The target is D-lyxose ketol-isomerase from Gammaproteobacteria.

Target sequence: MKRSQINYVIDKAHAIAQTFRVCLPEFAYFTVDDWLQRERDNWQEVVDLQLGWDITDFGRGDFNQTGLTLLTMRNGALGSAAYPKPYAEKMLQIQQDQQTPWHFHTHKMEDILNRGGGDLCMQLAWANEANLCDDQRVITVSVDGQRIVAVP

Starting minibinder: MKKVLDVVLEGGDPEGNRSTRLTFSSKDEETGKLGKLPIPMIAKKSKKRKTNFNFALVFVLELFLPKS

Every structure and effect described here comes from a computational prediction of the interface, not from measurement.

What does I42V do to a binder strand residue that rests against the target's D97 and Q99? The change is predicted to be beneficial, and this variant becomes the baseline. Valine keeps that packing and the backbone hydrogen bond to target C121, so the contacts do not explain the gain.

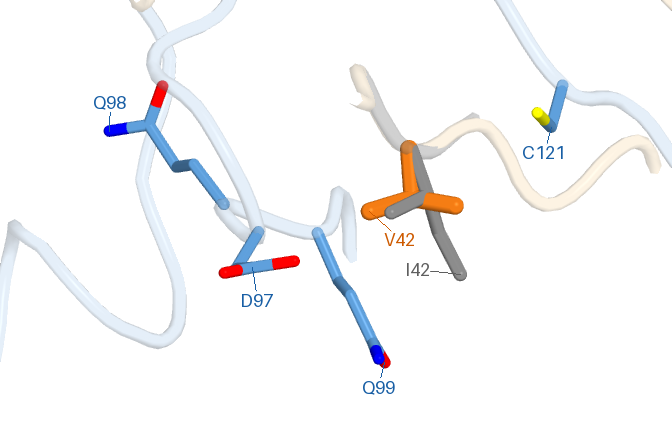
I42V beside target D97, Q98, Q99 and C121, with the old side chain gray, the new one orange and the target's residues blue. Here and below, any dashes link polar atoms that lie close in one sampled model; only those that persist from model to model count as bonds in the text.

What about P40F, in the same binder strand, where proline lies against target W102 and Q123? Predicted affinity increases, and the change is carried forward. Phenylalanine keeps both partners and also reaches target Q99 and T100, while binder P38 gains a backbone bond to target A125. The larger ring probably covers more surface, and replacing proline may ease strand pairing.

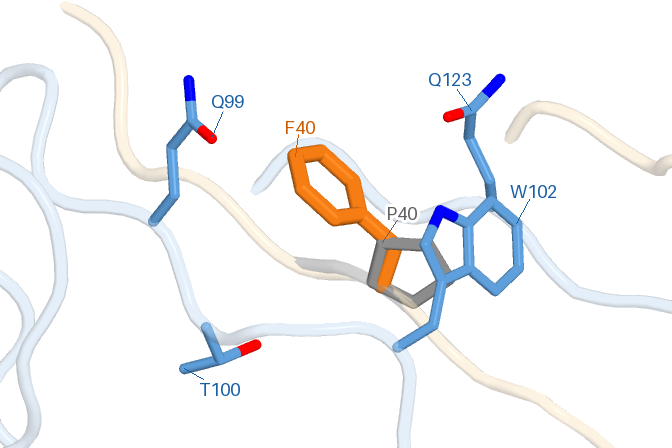
P40F with target Q99, T100, W102 and Q123.

How does the binder respond to I39N, where isoleucine sits against target H105 and L124? The calculation disfavors this variant. Asparagine keeps the backbone bond to target H103 and forms a hydrogen bond to H105, but the packing is lost. A polar contact seems a poor exchange for hydrophobic cover here.

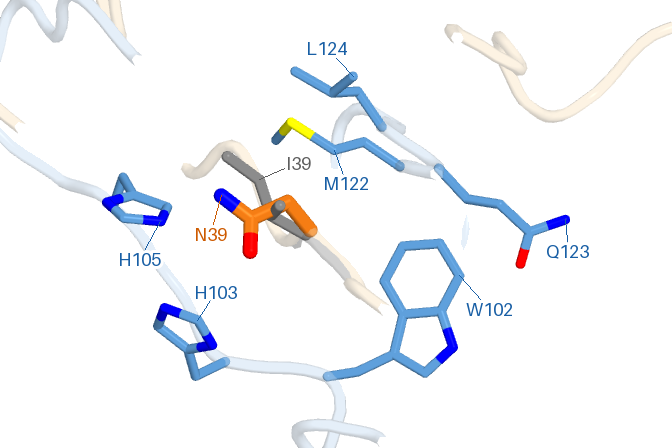
I39N with target W102, H103, H105, M122, Q123 and L124.

What follows from L9F, at a binder leucine nestled among target I112, L120 and M122? It is predicted to destabilize the complex. Phenylalanine retains those contacts and adds packing on target N114, so no local loss accounts for the result. The rigid ring may be too bulky for a space that suits leucine.

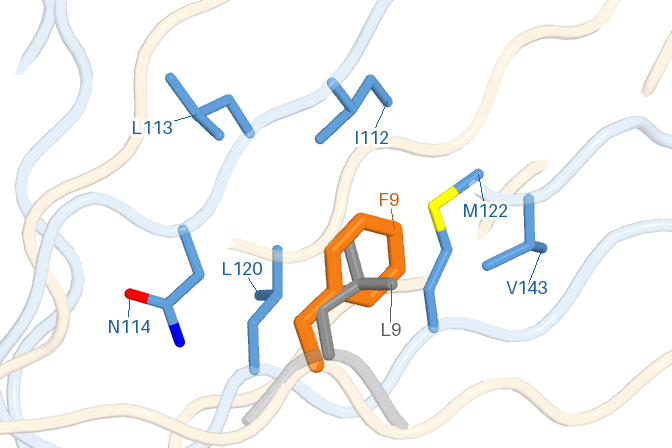
L9F with target I112, L113, N114, L120, M122 and V143.

And F59N, which replaces a binder ring touching target V22, M73, M91, L113 and R115? The change is predicted to be neutral, and the baseline stands. Asparagine gives up V22, M73 and M91 but forms hydrogen bonds to R115 and the backbone of target K90. These may offset the lost hydrophobic contact.

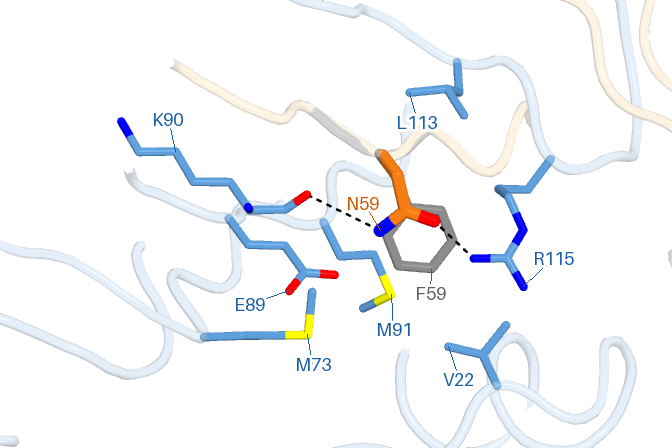
F59N with target V22, M73, E89, K90, M91, L113 and R115.

What is the effect of L5M, where the binder's leucine meets target V141, I148 and A150? Predicted affinity stays about the same, so leucine remains. Methionine extends the contact to target I139 and V149. Either hydrophobic side chain appears to cover this patch adequately.

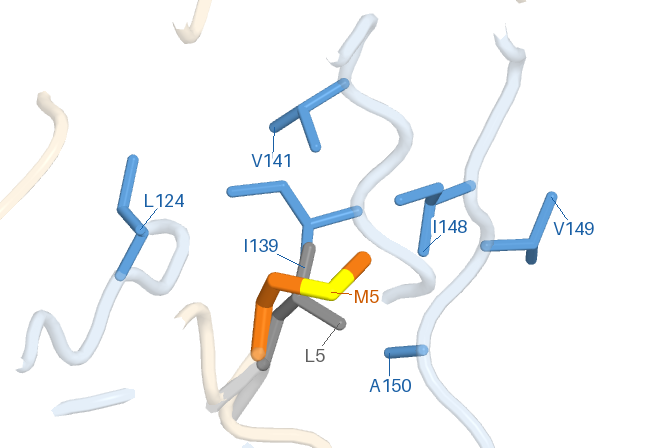
L5M with target L124, I139, V141, I148, V149 and A150.

How does P14Y fare, in a binder loop where proline leans on target T19 and F20 and its backbone bonds to R115? The calculation has no real preference, and the change is left behind. Tyrosine only grazes target T19, F20 and R21, suggesting that the proline's contacts contribute little.

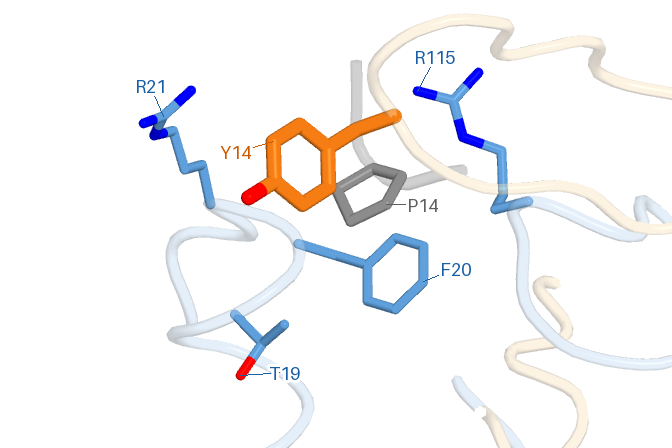
P14Y with target T19, F20, R21 and R115.

What comes of F55Y, at a binder loop residue lying against target I16, F20 and Q95? This variant is predicted to be neutral and is not adopted. Tyrosine keeps the same partners and the backbone bond to target G118. Its hydroxyl finds no hydrogen bond on the target, which may be why it adds nothing.

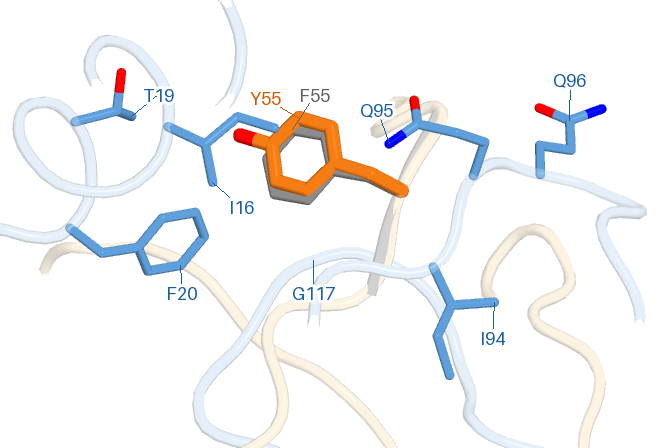
F55Y with target I16, T19, F20, I94, Q95, Q96 and G117.

What if P14G removes the binder's proline ring from beside target T19 and F20? Predicted affinity is essentially unchanged, and proline stays. Glycine makes no lasting contact with the target. Since a large side chain and none at all give similar outcomes, this position probably bears little of the interface.

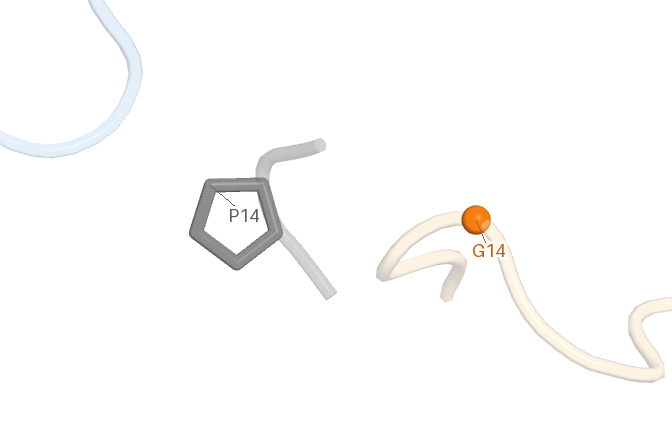
P14G, with the old binder laid onto the new pose and no target residue near enough to be drawn.

What happens when K44H and F55Q are made together, given that binder K44 forms a salt bridge with target D97 and binder F55 touches target I16, F20 and Q95? The pair is predicted to be neutral, and neither change is kept. Histidine replaces the salt bridge with a hydrogen bond to D97, while glutamine holds I16 and Q95 but loses F20. Both positions retain their backbone bonds and may be tolerant, although opposing effects could be canceling.

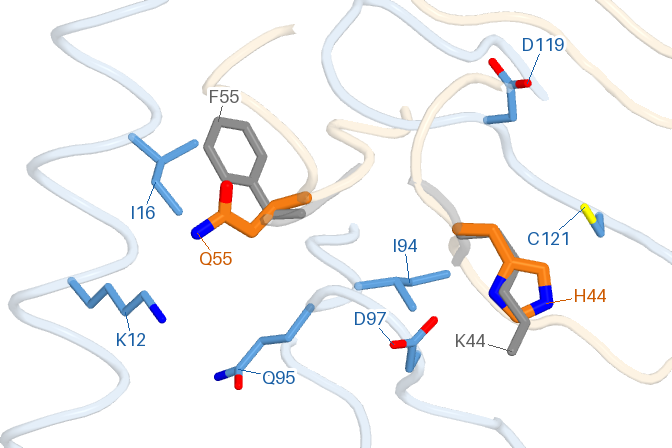
K44H and F55Q with target K12, I16, I94, Q95, D97, D119 and C121.

Where does K45P lead, at a binder loop lysine whose only partner is target Q96? The variant is neither favored nor disfavored by the calculation, so the baseline holds. Proline also rests on Q96, which suggests that this contact does not depend on lysine's charge or length.

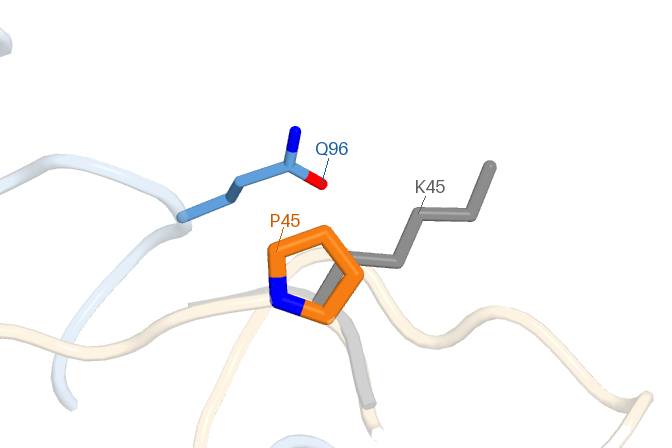
K45P with target Q96.

What about S26T with A56G, where binder S26 touches target T106 and bonds to the backbone of H107 and K108, and binder A56 makes only a backbone bond to target I94? Together they are predicted to stabilize the complex, and both enter the baseline. Threonine preserves serine's hydrogen bonds and adds packing on target H105 and K108, while glycine keeps the bond to I94. Threonine's extra methyl group is a plausible contributor, but neither change is tested alone, so neither can take the credit.

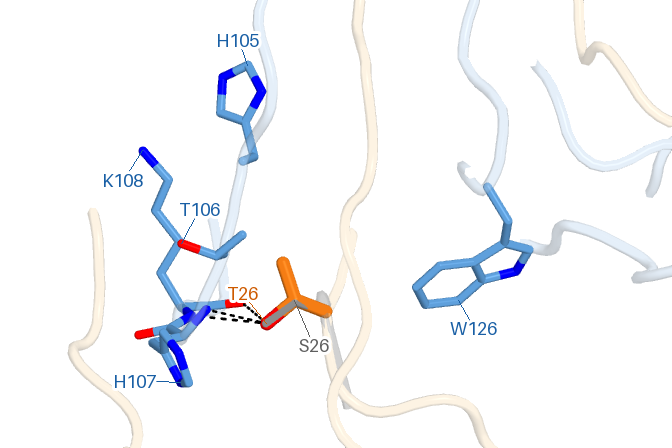
S26T with target H105, T106, H107, K108 and W126.

How does L37N play out, at a binder strand leucine that lies against target L124, W126 and I139 and bonds through its backbone to H105? Predicted affinity decreases sharply, and the variant is dropped. Asparagine merely brushes H105 and W126, with both the packing and the backbone bonds gone. Leucine likely anchors this end of the strand in a hydrophobic patch that a small polar side chain cannot hold.

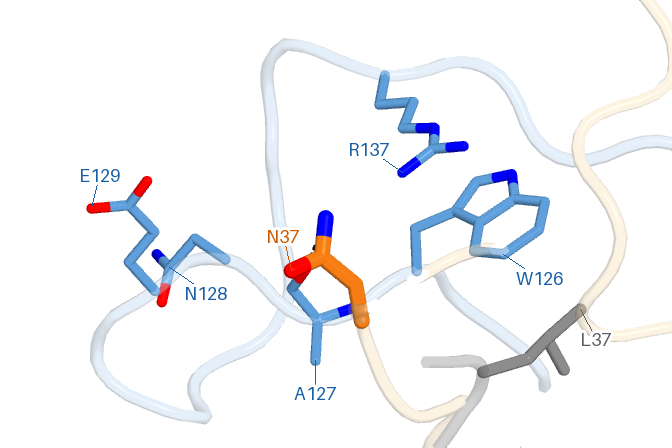
L37N with target W126, A127, N128, E129 and R137, the old binder laid onto the new pose.

What does V4Y bring to a binder loop position where valine only skims the target around W102, Q123 and C133? The change is predicted to be neutral, so valine is retained. Tyrosine settles against W102 and Q123 and forms a hydrogen bond to Q123. These new contacts yield no evident gain, perhaps because they lie at the edge of the interface.

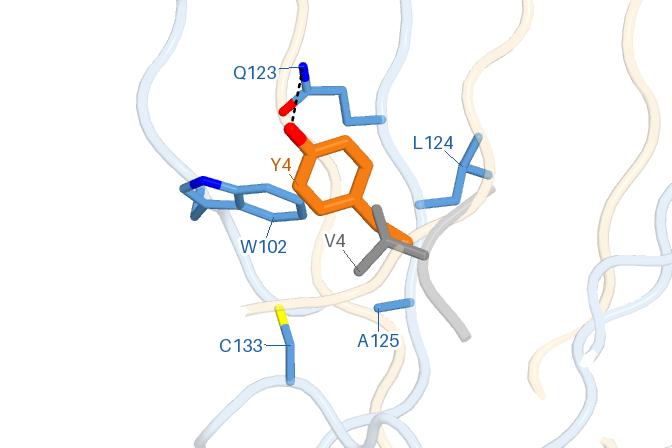
V4Y with target W102, Q123, L124, A125 and C133.

What is the result of L57G, where the binder's leucine contacts target I16, F20, M91, Q93, R115 and G116? It is predicted to be deleterious and is set aside. Glycine loses all that packing, along with backbone bonds to target N114 and G116, and keeps only the one to R115. Removing the side chain probably leaves a gap and loosens the strand.

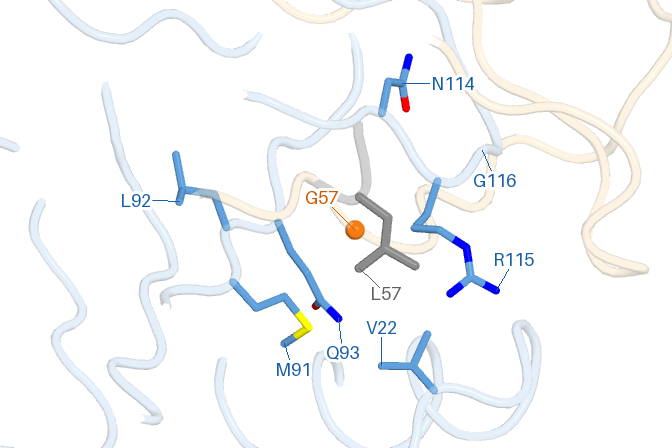
L57G with target V22, M91, L92, Q93, N114, R115 and G116.

And R21K, at a binder strand arginine that lies along target D111 and L113 and bonds through its backbone to D144? Predicted affinity hardly moves, and arginine stays. Lysine reproduces these contacts and keeps the positive charge, so arginine's particular head group seems unnecessary.

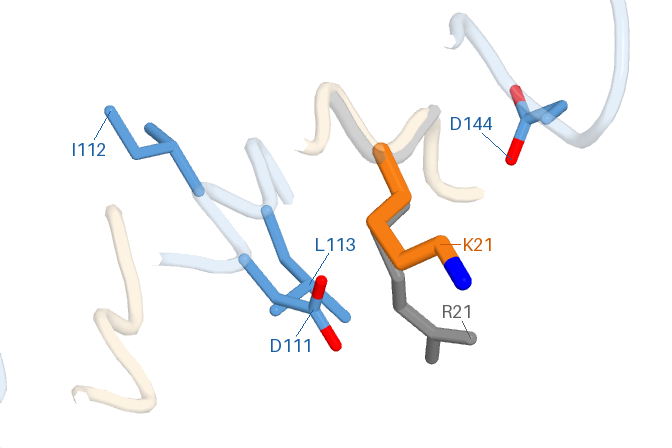
R21K with target D111, I112, L113 and D144.

Which design comes out best? It carries S26T, P40F, I42V and A56G, and the calculation strongly favors it over the starting binder, with a confidently predicted interface.

Best design: MKKVLDVVLEGGDPEGNRSTRLTFSTKDEETGKLGKLPIFMVAKKSKKRKTNFNFGLVFVLELFLPKS

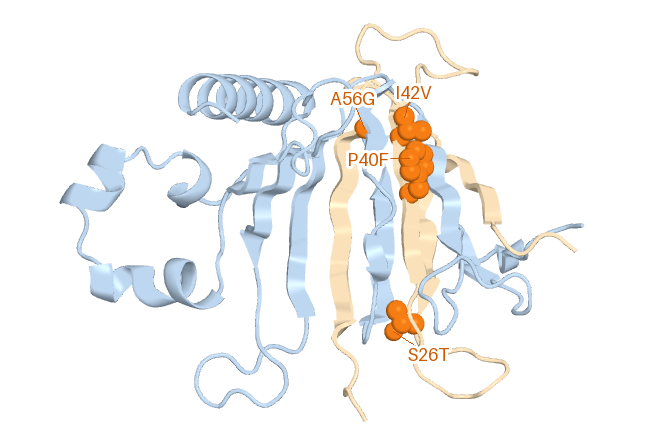
The final complex, with the target pale blue, the binder pale orange and the side chains that differ from the start shown as orange spheres.

What does this target want from a binder? The predictions favor strands that pair with the target's backbone and set hydrophobic side chains against its nonpolar patches. Binder L37 appears especially important, against target L124, W126 and I139, with support from binder I39 near target H105 and L124 and binder L57 near target I16, F20 and M91. Leucine is preferred to phenylalanine at binder position 9, whereas position 40 benefits from an aromatic ring beside target W102. The calculation also favors valine at binder position 42, and threonine at 26 together with glycine at 56.

Binder positions 4, 5, 14, 21, 45, 55 and 59 accept the replacements tried with little predicted effect, as does 44 in a paired change, so added contacts alone do not promise a gain. What the predictions argue against is a small polar side chain at binder position 37 or 39, a bulky ring at 9, and removal of the side chain at 57.